Biochemist: How does a nanobody grip a mostly helical patch where leucine, valine and methionine lie among polar groups and lysines? It has to cover the greasy side chains without leaving charges stranded. Our target is a DUF7674 domain-containing protein from Chitinophaga.

Target sequence: MLPDAKVPLLIAHQIPALSGIQQGAVLTKIIGVFSAYTRNAIREGQVPEIRKCLSMAGVLYKNGSKGLKNAIESVFLYSISPFLDSPIKSYLPVSLRQIRHQIILNNALC

Starting nanobody: QVQLQESGGGLVQPGGSLRLSCAASGTTVSSFEMGWYRQAPGKERELVASIIFGIYKSYAESVEGRFTISRDNVKNTLYLQMNSLKPEDTAMYYCRDDLTDSWGQGTQVTVSS

Co-folded model of the target and the binder:
């Protein structure tokens, strides 16, 4: 299981532009910054970067604490859900596919 | 899909060393979660070592301090350095890309005096 304290370092290692995330920041803020980066990649059509970010989110979810899993569900997936009716949904790793489906169903009922 | 091929297995005496290699090829994004697994005859396949985001390494208790996982991003190759080998390390060793659930064919490691 990934320690929460390592998450900012692991993200910054793969995305140097995010090296400004403070080590002591709460998970929802950390994932919020990562989500914003991912949304920008989607808006700009940067397919390799989109695939990278979705893969990273899957690994964080699979190996993370309950708090990190919650942040991926409630912050990351919710942030990108408006774009999941597009070809980028095919880039979702297995660990996130069932959760994406539930988020889409919840949004449709609301 | 990632294609994985292991190499570097063989017969070695107790206390010896081997380095396993796993060459990754095919059309895929960079994997952020890879690992080495092993399976001895009549036993379940078990995780030996994993590497996440190229830097976060973890090991099974039975191999910690003796085995080292690493990745060469330029060669797209995953390694397992195996030191102080014991007869109980005898198994077929598999490389896995955990994100895509892709496996290699395996390489045999036999530790026998």
């Amino acid at each position: 299981m990934l320690p929460d304290a390592k998450v900012p370092l692991l993200i910054a290692h793969q995305i140097p532009a995010l090296s400004g995330i403070q080590q002591g920041a709460v998970l929802t803020k950390i994932i919020g910054v990562f989500s914003a980066y991912t949304r920008n990649a989607i808006r700009e059509g940067q397919v390799p970067e989109i695939r990278k970010c979705l893969s990273m989110a899957g690994v964080l979810y699979k190996n993370g604490s309950k708090g990190l899993k919650n942040a991926i569900e409630s912050v990351f997936l919710y942030s990108i859900s408006p774009f999941l009716d597009s070809p980028i949904k095919s880039y979702l790793p297995v660990s996130l596919r069932q959760i994406r489906h539930q988020i889409i169903l919840n949004n449709a009922l609301c | 899909q990632v294609q994985l091929q292991e190499s570097g297995g063989g017969l070695v005496q107790p206390g010896g060393s081997l380095r396993l290699s796993c060459a990754a090829s095919g059309t895929t994004v960079s994997s952020f979660e890879m690992g080495w697994y092993r399976q001895a005859p009549g036993k379940e396949r078990e995780l030996v070592a994993s590497i996440i985001f190229g830097i976060y390494k973890s090991y099974a208790e039975s191999v910690e301090g003796r085995f080292t996982i690493s990745r060469d991003n330029v060669k797209n190759t995953l390694y397992l350095q195996m030191n102080s080998l014991k007869p109980e390390d005898t198994a077929m060793y598999y490389c896995r890309d955990d994100l895509t659930d892709s496996w290699g064919q395996g390489t045999q490691v036999t530790v026998s005096s």

Structural biologist: All structures and outcomes here come from a predictive model, and real binding may differ. Numbering runs sequentially along each chain, without an antibody scheme. Initially, the binder's F32 and F53 lie against the target's Q14 and M56, I55 and Y56 cover its N-terminal stretch, and E33 pairs with its K62.

Biochemist: What does V29F do in CDR1?

Structural biologist: Predicted binding is essentially unchanged. V29 only grazes the target's R51, and the phenylalanine finds no lasting partner, so we keep the starting design.

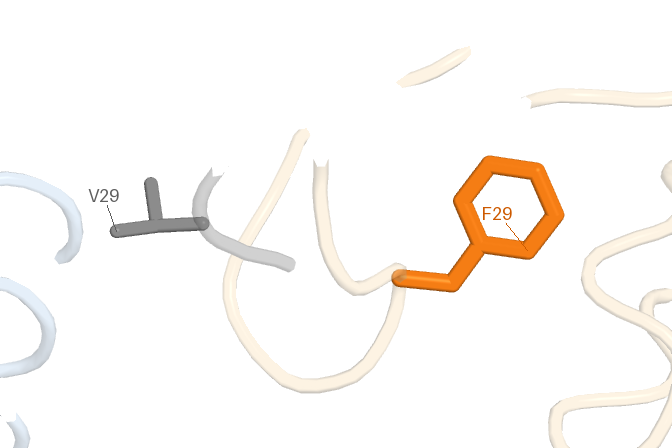
V29F, with the old binder overlaid on the new pose and no target residue near enough to draw; close-ups show old side chains gray, new ones orange and target residues blue. Throughout, dashed lines are the polar contacts of just the one model drawn; a bond that most other predictions lack is treated as absent in the text.

Biochemist: And F32W, in the same loop?

Structural biologist: The calculation disfavors it. F32 rests against the target's Q14, K52, S55 and M56, whereas the tryptophan design cannot be placed reliably. The larger ring may be too bulky.

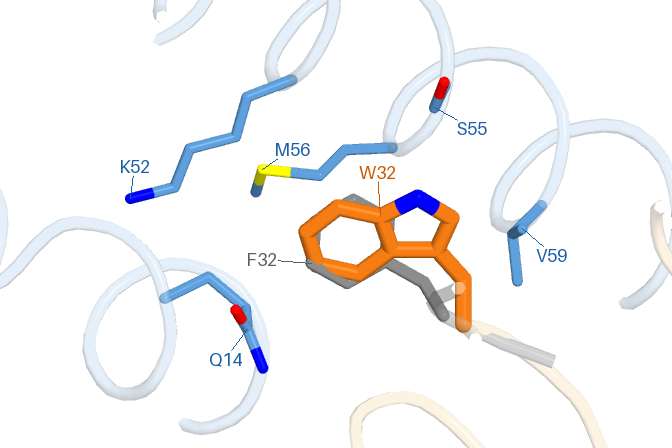
F32W beside target Q14, K52, S55 and M56.

Biochemist: What about E33F, trading charge for a ring?

Structural biologist: Predicted affinity stays about level, and the mutation is not kept. E33 forms a salt bridge with the target's K62 and a hydrogen bond with N63. Phenylalanine gives up both but lies against V59 and N63, while the binder's D98 takes up the K62 bridge, perhaps compensating.

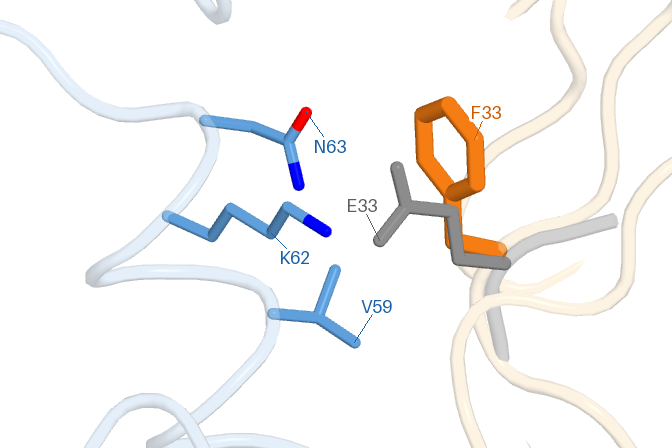
E33F with target V59, K62 and N63.

Biochemist: How does F32W+F53M+Y56R+D98G fare?

Structural biologist: It brings a large predicted loss. The design alters binder rings that cover the target's L2, L10 and M56, and removes an acid near K62. With no trustworthy pose, I cannot divide the blame, although F32W is disfavored alone.

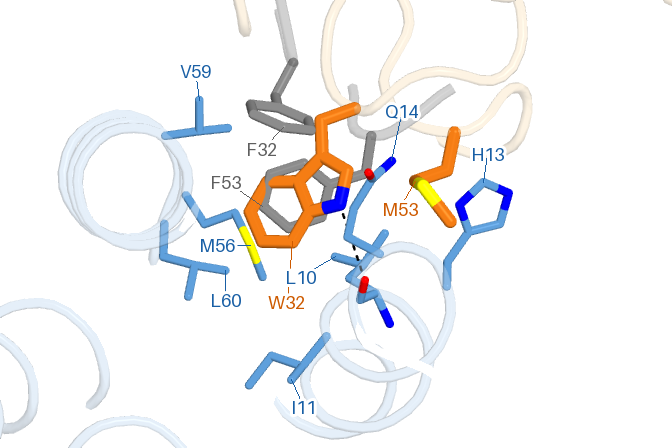
F32W and F53M near target L10, Q14, M56 and V59.

Biochemist: And F32Y+I52N+F53Y+Y56I?

Structural biologist: Predicted binding is much weaker, again with an uncertain pose. The binder's F32, I52 and F53 touch nonpolar target residues such as M56, L2 and L60. Adding polar groups there could be costly, but so could losing the Y56 ring.

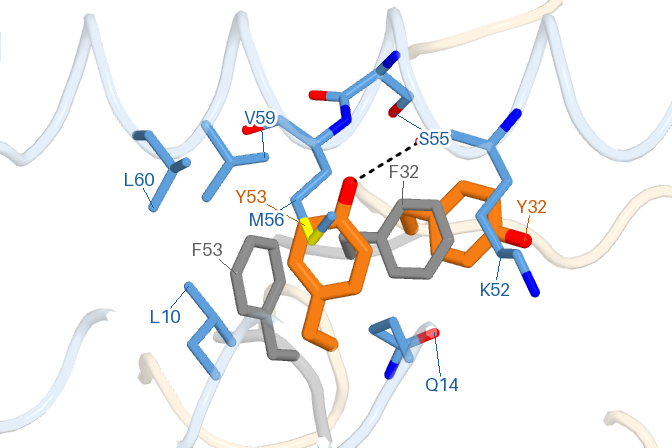
F53Y and F32Y near target L10, Q14, S55 and M56.

Biochemist: What happens with L99I in CDR3?

Structural biologist: That is a predicted gain, making it the running best. Leucine sits against the target's S55, while isoleucine merely brushes S55 and V59. These contacts do not explain the improvement.

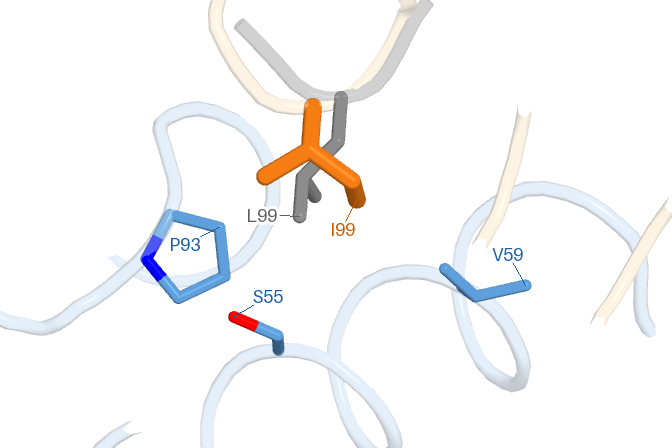
L99I with target S55, V59 and P93.

Biochemist: On that background, what does F53L do in CDR2?

Structural biologist: It is predicted to diminish binding, so F53 stays. Leucine retains the target's L10, M56, V59 and L60, plus the backbone hydrogen bond to Q14. It loses the packing against Q14, however, and the binder's E33 slips off V59. The smaller side chain may fill this spot less well here.

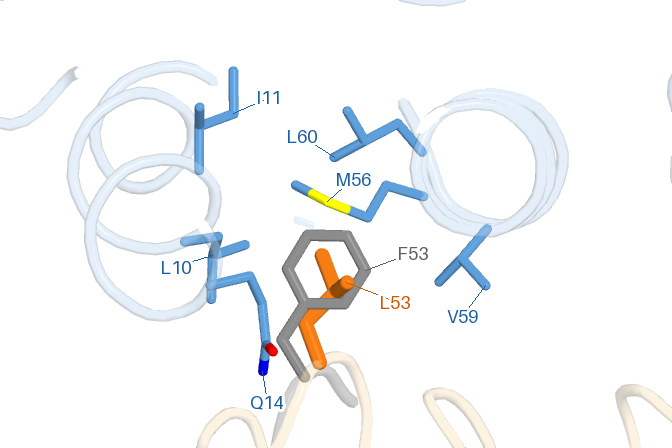
F53L among target L10, Q14, M56, V59 and L60.

Biochemist: And the same swap in CDR1, F32L?

Structural biologist: Predicted binding is stronger, and F32L joins L99I in the running best. Leucine keeps the target's Q14, S55 and M56 while releasing K52, and the binder's E33 leaves V59. I infer that a compact hydrophobic group fits this helical surface more comfortably than a ring.

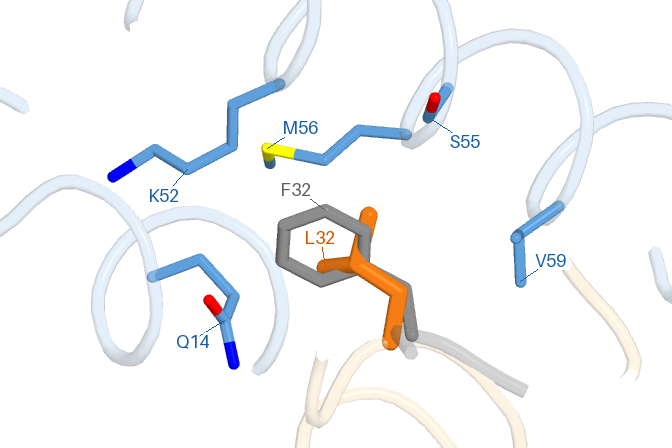
F32L with target Q14, K52, S55 and M56.

Biochemist: What comes of S30N+F53L+I55L+S58K?

Structural biologist: The calculation favors the combination, and all of it enters the running best. The binder's K58 adds a hydrogen bond to the target's N63, which S58 lacked. L55 covers L9, L10 and H13 as isoleucine did, and position 30 still has no stable contact. L53 now keeps the Q14 packing it lost earlier, so its effect may depend on its neighbors. No single mutation can take the credit.

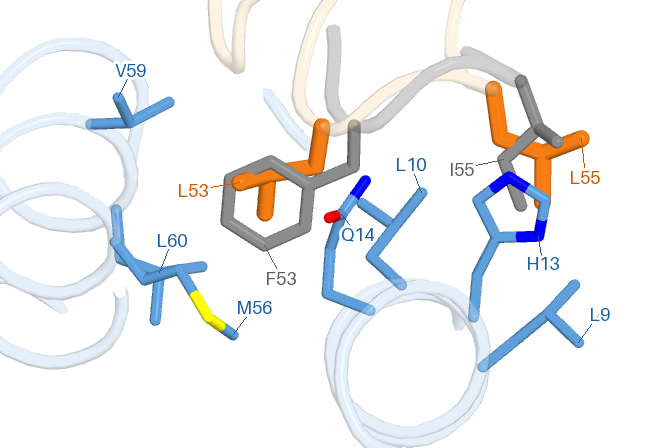
F53L and I55L beside target L9, L10, H13, Q14 and M56.

Biochemist: How about L32Q?

Structural biologist: Predicted affinity is lower. Glutamine stays against the target's S55 and M56 and hydrogen-bonds to the M56 backbone, but loses Q14. That bond apparently does not repay the cost of taking an amide out of water.

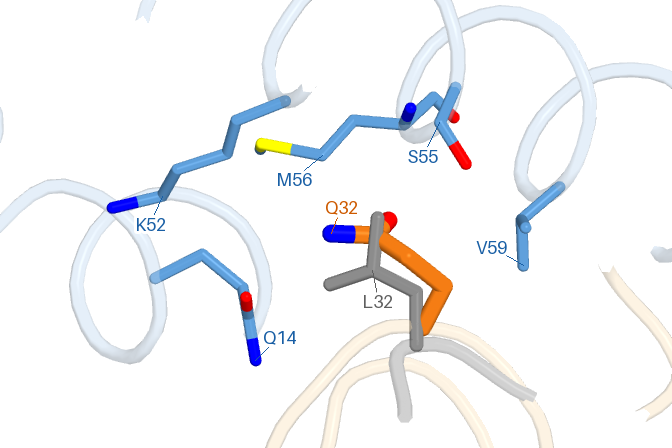
L32Q near target Q14, S55 and M56.

Biochemist: And a charge there, L32D?

Structural biologist: The predicted loss is large. Aspartate hydrogen-bonds to the target's S55 but abandons leucine's packing against Q14, S55 and M56. A short, charged side chain seems poorly suited to covering methionine.

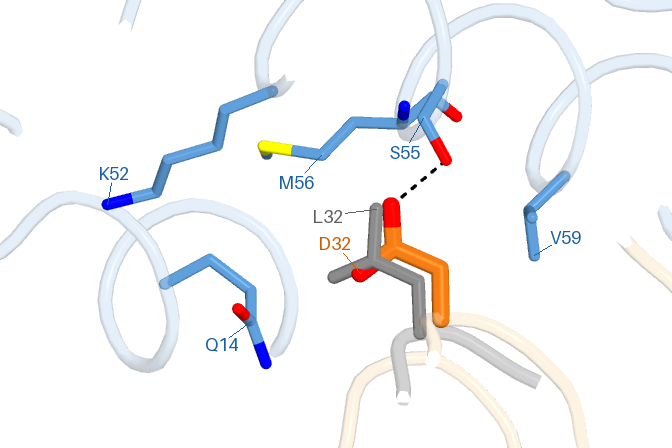
L32D facing target Q14, S55 and M56.

Biochemist: What does L55F do in CDR2?

Structural biologist: It gives weaker predicted binding. Both side chains meet the target's L9, L10 and H13, so the contacts offer no explanation, though a flat ring may fit less well.

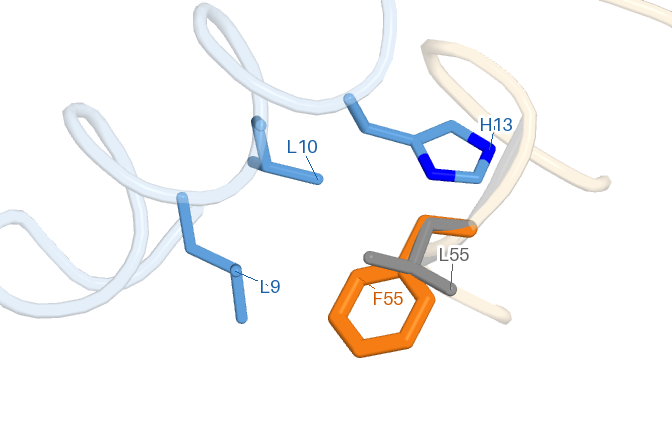
L55F against target L9, L10 and H13.

Biochemist: What about L32Y+E33Q+L55I+K58S?

Structural biologist: The calculation strongly disfavors it. The binder's Y32 reaches the target's K52 but loses M56. Q33 keeps the N63 hydrogen bond, yet neither it nor D98 now forms a salt bridge with K62. S58 loses its hold on N63, and Y56 leaves L10. I55 keeps the same partners and I99 settles against V59, but the losses plausibly outweigh that.

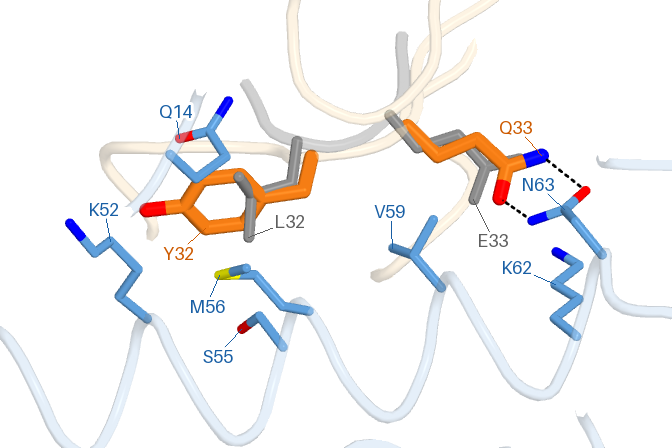
L32Y and E33Q near target K52, M56, K62 and N63.

Biochemist: And E33D, which keeps the charge?

Structural biologist: It is predicted to diminish binding. Aspartate still forms a salt bridge with the target's K62 and touches V59, but no longer packs against K62 or bonds to N63. Glutamate's extra reach probably matters, since phenylalanine, tolerated in the starting design, also reaches N63.

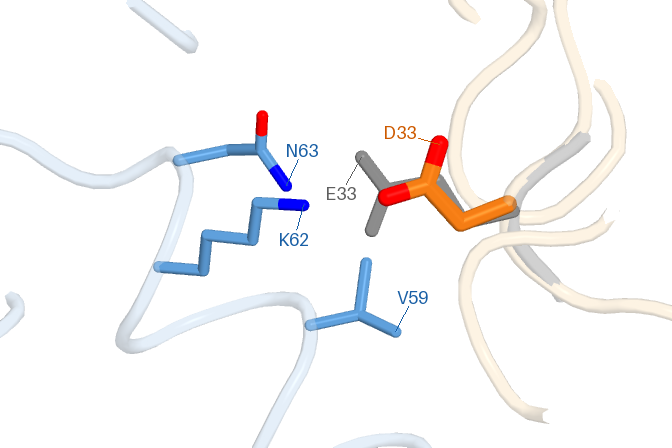
E33D beside target V59, K62 and N63.

Biochemist: How does L32S+I52L+L53F+Y56F turn out?

Structural biologist: Predicted affinity is far lower. The binder's S32 trades packing for a hydrogen bond to the target's S55. L52 moves from L2 to V59, F53 lacks the backbone bond to Q14, and F56 exchanges P3 for K6. CDR1 gains hydrogen bonds to R51 and Q14, but L55 leaves L9 and L10, and K58 leaves N63. The interface seems to shift, with no single cause isolated.

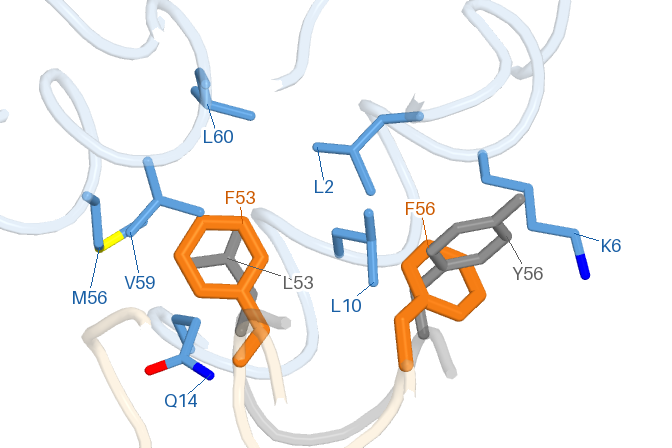
L53F and Y56F near target L2, K6, L10 and Q14.

Biochemist: And Y56N alone?

Structural biologist: Predicted binding is much weaker. Tyrosine spans the target's L2, P3 and L10, while asparagine touches the leucines but misses P3. A small amide probably cannot cover this nonpolar surface as a broad ring does.

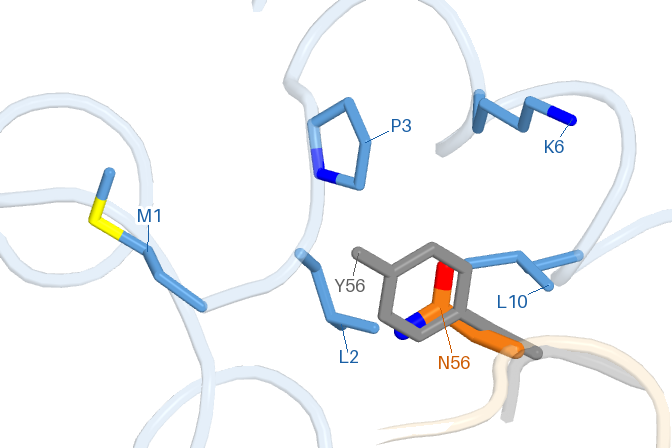
Y56N with target L2, P3 and L10.

Biochemist: Which design comes out best overall?

Structural biologist: The one carrying S30N+F32L+F53L+I55L+S58K+L99I. Its predicted binding is far stronger than the starting design's, and its interface is modelled with confidence.

Final nanobody: QVQLQESGGGLVQPGGSLRLSCAASGTTVNSLEMGWYRQAPGKERELVASIILGLYKKYAESVEGRFTISRDNVKNTLYLQMNSLKPEDTAMYYCRDDITDSWGQGTQVTVSS

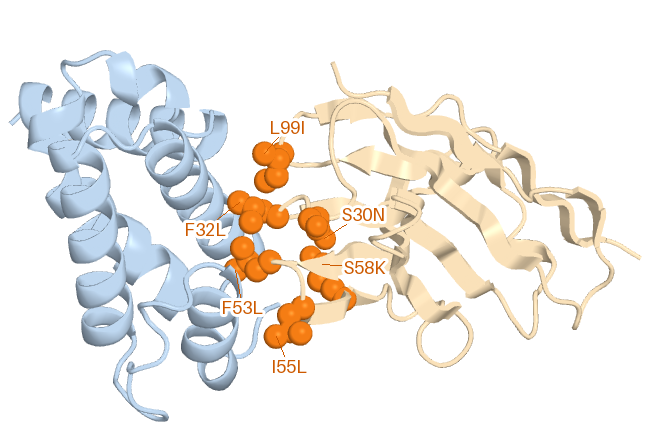
The final complex, with the target pale blue, the binder pale orange and side chains that differ from the start as orange spheres.

Biochemist: So what does this target want from a binder?

Structural biologist: The predictions favor a hydrophobic center supplied by CDR1 and CDR2. That means leucine at binder position 32 against the target's M56, leucine over phenylalanine at 55 beside L9 and L10, and tyrosine at 56 across L2 and P3. Position 53 covers L10, M56, V59 and L60 with a hydrophobic side chain, though leucine is favored only alongside other mutations. Isoleucine is preferred at 99, for unclear reasons.

At the polar edge, the best design pairs E33 and D98 with the target's K62, despite the like charge of the binder's R96 nearby, and bonds E33 and K58 to N63. The predictions argue against tryptophan, glutamine or aspartate at 32, a shortened acid at 33, and a small polar residue at 56.